# Reading an antibody interface with a DUF1858 protein

Our target was a DUF1858 domain-containing protein from Archaea, possibly one domain of a longer chain. Its site combined helical surfaces with a loop, and our binder was an antibody Fv.

The target sequence: MAKKQAKEQKTEKKQKRKGITKDMLIGEVVSNYPEAVEVLFKHGIHCIGCPMTAYESLEVGCKVHGMKDEDIDKMVKEMNEAEAKK

The starting antibody: VH: EVQLVESGGGLVQPGGSLRLSCAASGFTIDLYLMHWVRQAPGKGLEWVASIIPRYGVTYYADSVKGRFTISADTSKNTAYLQMNSLRAEDTAVYYCARNDFRDPDNFGFDYWGQGTLVTVSS VL: DIQMTQSPSSLSASVGDRVTITCRASQSILNLLAWYQQKPGKAPKLLIYSASSLQSGVPSRFSGSRSGTDFTLTISSLQPEDFATYYCQQSYGTEDSMYTFGQGTKVEIK

A model of the two together, with the target as the first chain:
């Protein structure tokens, strides 16, 4: 009982900590995650201030700016870490 | 009540410099896009520059790049436009405007100041 | 660069008339278009955002529509206070071309 409940709580905790994903729209990130937006600007994705980019996913926007998949995954991890610290 | 108040306009010679201020009240500027838009006498509107004060991220129209600097001081709730190497074609009323950076559904400039006149003439 | 061409440059109309102003984008800008009203000696006032959404506090006689790259501002029944110049503005551009205004349409009341 206790070991099974602890495993389920750990799984729920891990799922609750997964907020920002690379398929999330940039507009949704901008609206809800101001700490993560600072990470986007640090990575040189300067056009986030431009209204058109709100309709792109993080993944699409980053690839347009020349980022590779592993760099995008690393950035998304950093974005989630920035929001957790707030 | 949201208000934007521009100041610092005046008469300046070509090649001179001028600094404009936009004092905001009724909201905090940090997560807004703050804009400068100018209008030459009898002419239409021209976007000049924008800043997101919290991030220090700036954007400039090609006509002013390298000559104008937009900045903000969030502790004073004020945006600025430093204008260097002024030319006769920079003569205009300069408006300050805003939109909420976090609102993906409305990118219109919902509040404007009254404007401040800059005249560049020898 | 994205050019915004308004037509007509000016028009005269009577109180109660239906007035239509058009704005054409030189390329696709999705629905990222706003309309502003400017009275002499005053700052512009936002009327319409996202091509067809009415800004809070703006009378319902103002409406906007889109067909491809053609955008229309309509005043269903012109009032004396609608004497002004109207501007469209794109917000689809990036970096040094983020915003472009049309050249304006002056509406005169007779």
């Amino acid at each position: 009982m206790a070991k099974k409940q602890a495993k389920e709580q750990k799984t729920e905790k891990k799922q609750k900590r997964k907020g920002i994903t690379k398929d999330m729209l940039i507009g949704e990130v901008v609206s809800n995650y101001p700490e993560a937006v600072e990470v986007l600007f640090k990575h040189g994705i300067h056009c986030i201030g431009c209204p058109m980019t709100a309709y792109e996913s993080l993944e699409v926007g980053c690839k347009v700016h020349g980022m590779k998949d592993e760099d995008i995954d690393k950035m998304v991890k950093e974005m989630n870490e920035a929001e957790a610290k707030k | 009540e949201v208000q934007l108040v521009e100041s610092g306009g005046g008469l300046v010679q070509p090649g001179g410099s001028l600094r404009l201020s936009c004092a905001a009240s009724g909201f905090t500027i940090d997560l807004y896009l703050m804009h400068w838009v100018r209008q030459a006498p009898g002419k239409g509107l021209e976007w000049v520059a924008s800043i997101i004060p919290r991030y220090g991220v700036t954007y400039y129209a090609d006509s002013v790049k390298g000559r104008f600097t937009i900045s903000a001081d969030t502790s004073k709730n004020t945006a600025y436009l430093q204008m260097n190497s002024l030319r006769a074609e920079d003569t205009a009323v300069y408006y300050c405007a805003r939109n909420d950076f976090r609102d993906p559904d409305n990118f219109g400039f919902d509040y404007w100041g009254q404007g401040t006149l800059v005249t560049v003439s020898s | 660069d994205i050019q915004m061409t308004q037509s007509p440059s000016s028009l005269s109309a009577s109180v109660g008339d239906r007035v239509t102003i058009t704005c054409r984008a030189s390329q696709s800008i999705l629905n990222l278009l706003a309309w502003y009203q400017q009275k002499p000696g005053k700052a512009p006032k936002l009327l319409i955002y996202s091509a067809s959404s009415l800004q809070s506090g703006v009378p319902s006689r103002f409406s906007g529509s889109r067909s491809g790259t053609d955008f229309t501002l309509t005043i269903s029944s012109l009032q004396p206070e609608d004497f002004a110049t109207y501007y469209c503005q794109q917000s689809y551009g990036t970096e040094d071309s983020m915003y472009t205004f049309g050249q304006g349409t002056k509406v005169e009341i007779k």

All structures and binding changes were computed, and none was checked by measurement. Numbering ran sequentially along each chain.

At the outset, the heavy chain lay across target Val30 to Phe41 and the loop around His46 and Gly49, while the light chain met Cys50 to Tyr55. A script chose the substitutions, and each design was built on and compared with the best so far, the incumbent.

## 1. Heavy-chain I52N/R102Q/P104L

Heavy-chain I52N/R102Q/P104L was predicted to weaken binding greatly. Ile52 had grazed target Phe41 and Gly49, while in CDR-H3, Arg102 and Pro104 had made backbone hydrogen bonds to target Ser31 and Tyr55, respectively. Losing a rigid proline may have loosened that loop, but the design gave no reliable pose to inspect.

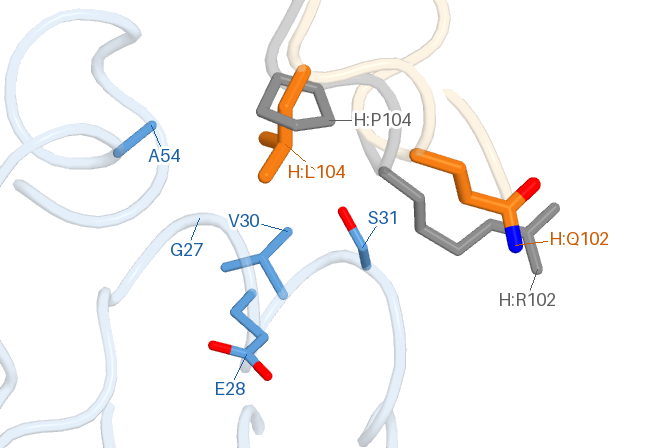
Heavy-chain P104L/R102Q overlaid on the earlier pose near target Gly27 and Ser31, with old side chains gray, new ones orange and target residues blue. Here and below, any dashes link polar atoms that lie close in one sampled model; some don't hold up in repeat predictions, and the text doesn't count them.

## 2. Heavy-chain Y55S/Y59T

Heavy-chain Y55S/Y59T was computed to be highly unfavorable. In CDR-H2, Tyr55 had covered target Val37, Glu38 and Phe41 and hydrogen-bonded to the Pro34 backbone, while Tyr59 had bonded to the backbone of target His46 and Gly49. No trustworthy pose emerged. Serine and threonine kept a hydroxyl but probably lacked the reach.

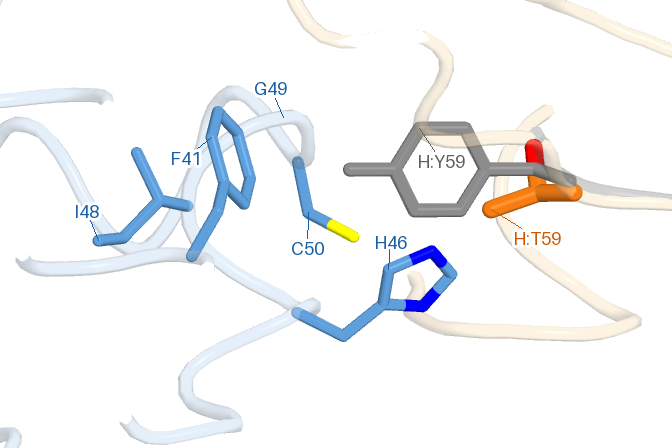
Heavy-chain Y59T overlaid on the earlier pose beside target His46 and Gly49.

## 3. Heavy-chain L33I/D105Q, light-chain Y92G

Heavy-chain L33I/D105Q with light-chain Y92G was predicted to strengthen binding, and this became the incumbent. Position 33 still skimmed target Gly49, Gln105 began to brush target Tyr55, and Gly92 surrendered most of tyrosine's contact with target Met52. Elsewhere, heavy-chain Pro104 settled against target Gly27, and light-chain Leu32 against Pro51. Removing the ring perhaps let these neighbors sit closer, although no substitution was tested alone.

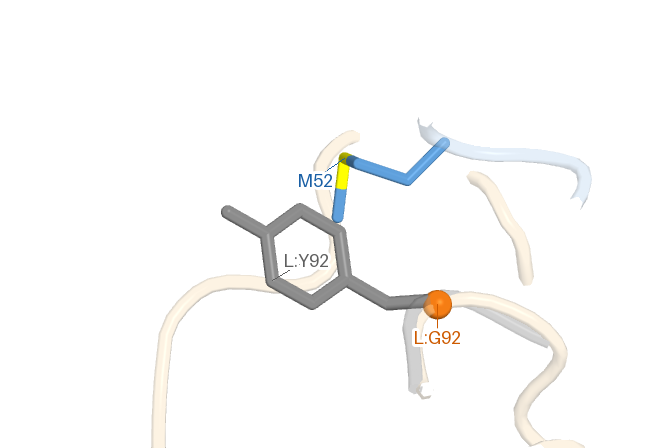
Light-chain Y92G beside target Met52.

## 4. Light-chain N31D/S91M

The predicted effect of light-chain N31D/S91M was positive, and both substitutions joined the incumbent. Position 31 lost a faint contact with target Tyr55, while Met91, like serine before it, rested on target Pro51. A longer nonpolar side chain plausibly suited that proline ring, but the new aspartate could also have contributed.

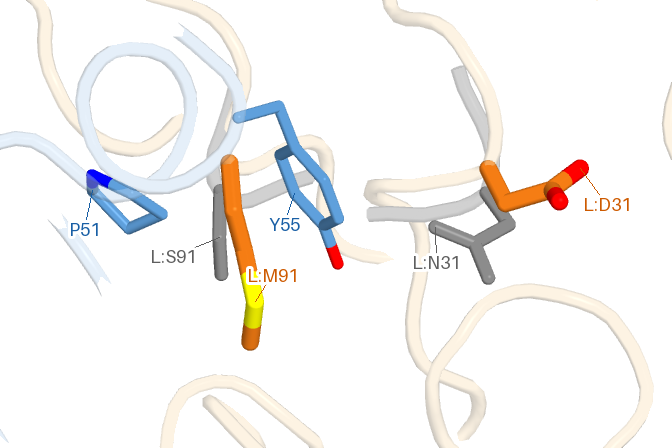
Light-chain S91M/N31D with target Pro51 and Tyr55.

## 5. Light-chain M91S/M98W

With light-chain M91S/M98W, the antibody was expected to be a much weaker binder. The restored serine still met target Pro51, and Trp98 extended from target Cys50 onto Gly49. However, heavy-chain Tyr59 lost its hydrogen bond and packing at Gly49, and light-chain Glu95 lost its packing against target Cys47. The bulky indole may have crowded them out.

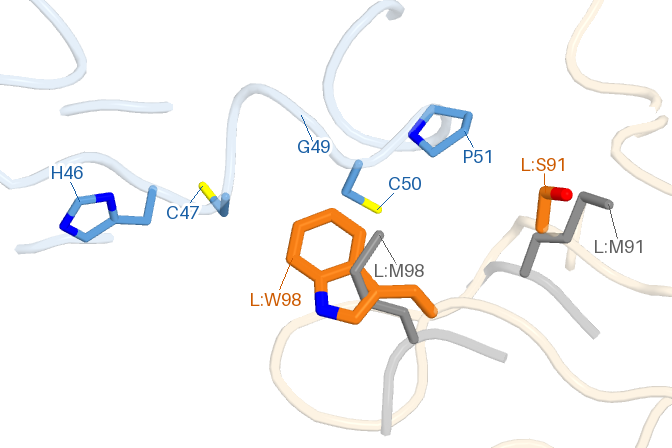
Light-chain M98W/M91S near target Gly49, Cys50 and Pro51.

## 6. Heavy-chain V57K/Y59H

For heavy-chain V57K/Y59H, the predicted effect was strongly negative. Val57 had leaned on target Phe41, whereas lysine lay against His46. His59 merely grazed target Cys50, without tyrosine's bonds to the His46 and Gly49 backbone. Giving up both a hydrophobic contact and those hydrogen bonds was the likely cost.

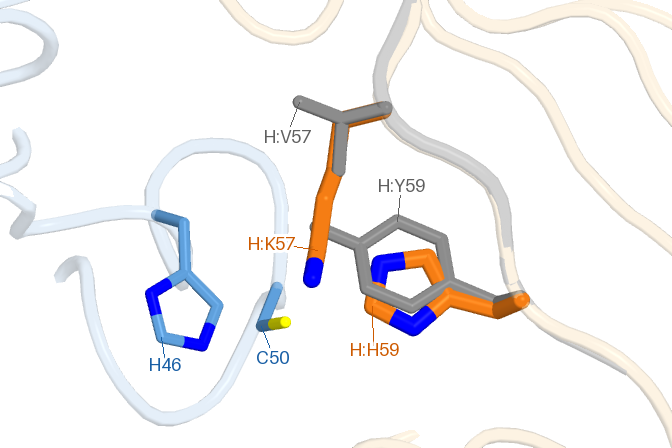
Heavy-chain Y59H/V57K near target His46 and Cys50, with the earlier binder overlaid on the new pose.

## 7. Light-chain G92Y/M98W

Light-chain G92Y/M98W was predicted to weaken binding sharply. Gly92 had scarcely reached target Met52, and Met98 had rested on target Cys50. Two large rings may have overfilled this part of the interface, though the new pose was too uncertain to tell us.

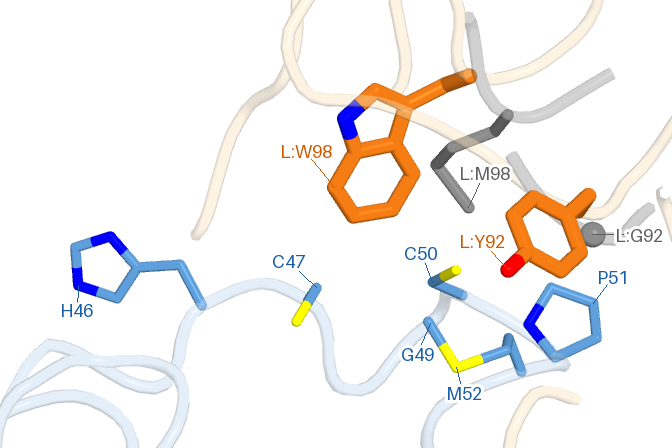
Light-chain M98W/G92Y around target Cys50 and Met52.

## 8. Light-chain L32A/G93T

Light-chain L32A/G93T was computed to be very unfavorable. Leu32 in CDR-L1 had nestled among target Pro51, Met52 and Tyr55, but alanine only brushed Pro51. Position 93 remained marginal at target Cys50. Heavy-chain Gln105 gained packing against target Tyr55, apparently too little to replace leucine's hydrophobic coverage.

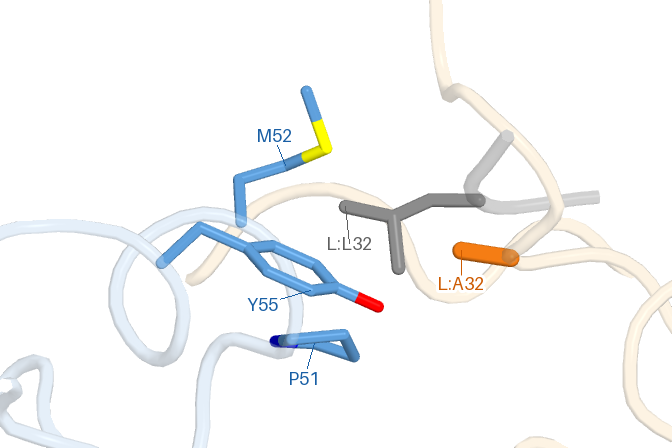
Light-chain L32A facing target Pro51, Met52 and Tyr55.

## 9. Heavy-chain R102L, light-chain G92K

Pairing heavy-chain R102L with light-chain G92K was expected to give a far weaker binder. Arg102 had lain against target Ser31 and made a backbone hydrogen bond there, while Gly92 had skimmed target Met52. This design could not be placed reliably, so the contacts left the cause unresolved.

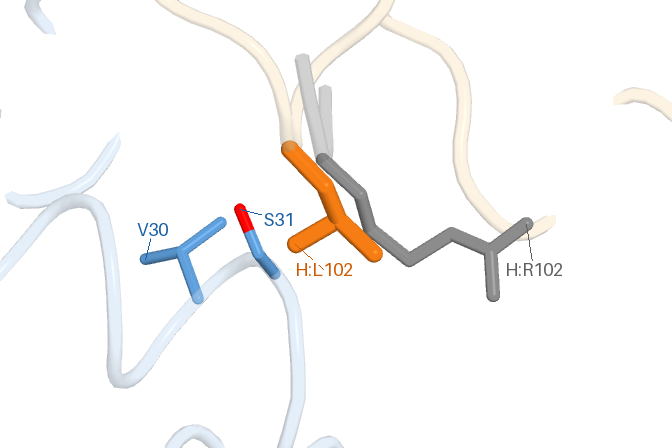
Heavy-chain R102L overlaid on the earlier pose beside target Val30 and Ser31.

## 10. Heavy-chain Y55V, light-chain L30N

Heavy-chain Y55V with light-chain L30N had a large negative predicted effect. The tyrosine had bonded to the target Pro34 backbone and covered Val37 and Glu38, and the leucine had covered target Met52 and Tyr55. With no dependable new pose, we could only infer that valine lacked the reach and hydroxyl, or that polar asparagine suited a greasy patch poorly.

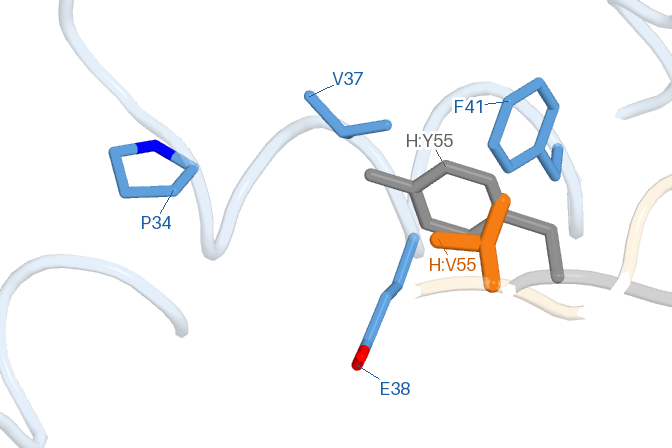
Heavy-chain Y55V with target Pro34, Val37, Glu38 and Phe41.

## 11. Heavy-chain F101Y/P104A, light-chain E95D

Heavy-chain F101Y/P104A plus light-chain E95D was predicted to weaken binding substantially. Phe101 had engaged target Val30, Val37 and Ile48, but tyrosine kept only Val30, perhaps because its hydroxyl fitted that nonpolar cluster badly. Position 104 traded packing at target Gly27 for a backbone hydrogen bond to target Tyr55. The shorter Asp95 only grazed target His46, Cys47 and Cys50, where glutamate had pressed against the first two. The salt bridge from heavy-chain Arg54 to target Glu35 also disappeared.

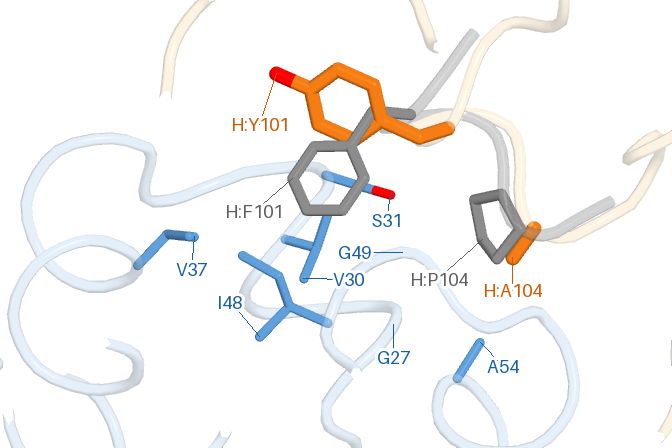
Heavy-chain F101Y/P104A near target Gly27, Val30, Val37 and Ile48.

## 12. Heavy-chain F101Y/P104Y, light-chain G92R

Combining heavy-chain F101Y/P104Y with light-chain G92R was computed to be strongly unfavorable. Yet contacts were gained: Tyr104 spread beyond target Gly27 to Glu28 and Ser31, with a backbone hydrogen bond to target Tyr55, and Arg92 met target Met52 more fully than glycine had. Tyr101 again missed target Val37 and Ile48, suggesting that extra contact elsewhere could not compensate.

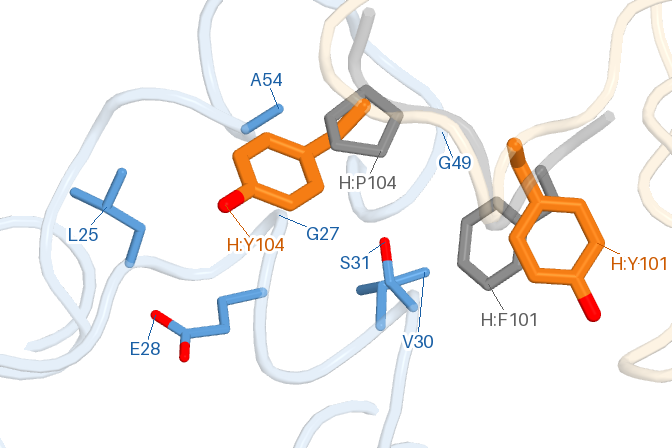
Heavy-chain P104Y/F101Y near target Gly27, Glu28, Val30 and Ser31.

## 13. Heavy-chain R54Q, light-chain S28G

Heavy-chain R54Q with light-chain S28G was expected to give a weaker binder. Neutral Gln54 lost arginine's salt bridge to target Glu35 and only brushed Pro34, while position 28 stayed marginal at target Met52. Heavy-chain Phe101 and Pro104 also lost packing against target Val37 and Gly27, respectively. The missing charge pair seemed the likeliest cause.

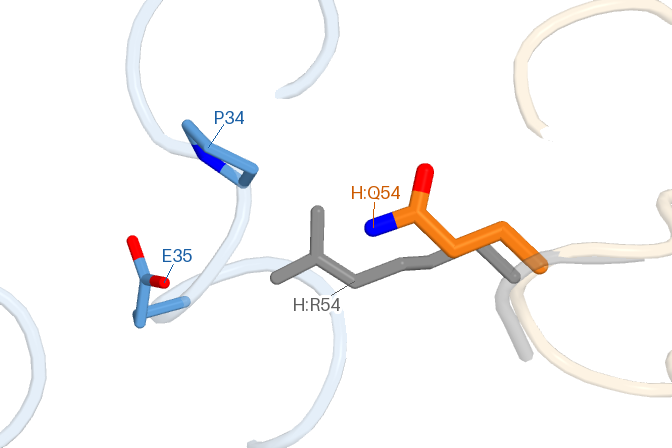
Heavy-chain R54Q beside target Pro34 and Glu35.

## 14. Heavy-chain L31V/V57S, light-chain L32Y

The predicted effect of heavy-chain L31V/V57S with light-chain L32Y was severely negative. Leu31 had hardly reached target Pro34, Val57 had met target Phe41, and Leu32 had fitted among target Pro51, Met52 and Tyr55. Serine may have been too polar or tyrosine too large, but no convincing pose settled the matter.

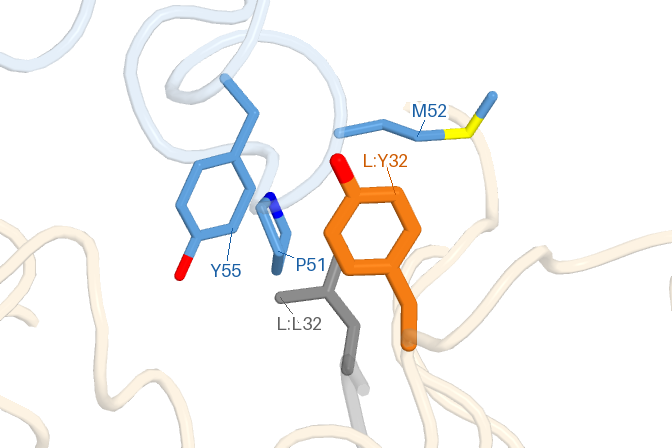
Light-chain L32Y with target Pro51, Met52 and Tyr55.

## 15. Heavy-chain F101L, light-chain M91F/E95Y

Heavy-chain F101L with light-chain M91F/E95Y was predicted to weaken binding greatly. Phe91 retained target Pro51, Tyr95 kept target Cys47 but not His46, and light-chain Tyr99 gained a hydrogen bond to the target Gly49 backbone. Leu101, like tyrosine earlier, held only target Val30. Since leucine was nonpolar too, phenylalanine's shape probably mattered as well as its hydrophobicity.

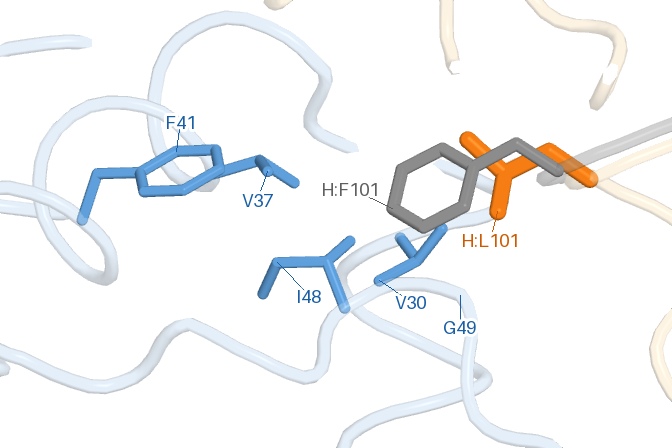
Heavy-chain F101L near target Val30, Val37 and Ile48.

## What the predictions favored

The best overall was design 4, carrying heavy-chain L33I/D105Q and light-chain N31D/S91M/Y92G. It was expected to be a much stronger binder than the starting antibody, and its interface was modelled with moderate confidence.

Its sequence: VH: EVQLVESGGGLVQPGGSLRLSCAASGFTIDLYIMHWVRQAPGKGLEWVASIIPRYGVTYYADSVKGRFTISADTSKNTAYLQMNSLRAEDTAVYYCARNDFRDPQNFGFDYWGQGTLVTVSS VL: DIQMTQSPSSLSASVGDRVTITCRASQSILDLLAWYQQKPGKAPKLLIYSASSLQSGVPSRFSGSRSGTDFTLTISSLQPEDFATYYCQQMGGTEDSMYTFGQGTKVEIK

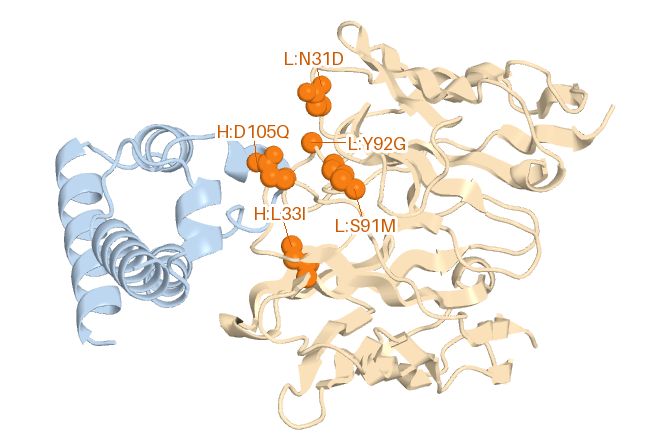
The whole final complex, with the target pale blue, the binder pale orange and side chains that differed from the start as orange spheres.

So what did this target want? Substitutions always came in groups, so each positional lesson remained an inference. On the heavy chain, the predictions favored phenylalanine at 101 against target Val30, Val37 and Ile48, tyrosines at 55 and 59 reaching the target backbone, and a positive Arg54 opposite target Glu35. They also favored keeping nonpolar Val57 on target Phe41, with Arg102 and Pro104 against target Ser31 and Gly27.

On the light chain, they favored leucines at 30 and 32 and methionines at 91 and 98 across target Cys50, Pro51, Met52 and Tyr55, along with a tiny Gly92 and a Glu95 long enough to reach target His46 and Cys47. They argued against shortening the heavy-chain tyrosines, neutralizing the salt bridge, resizing light-chain Leu32, or adding bulk at light-chain 92 and 98, even when that bulk made new contacts.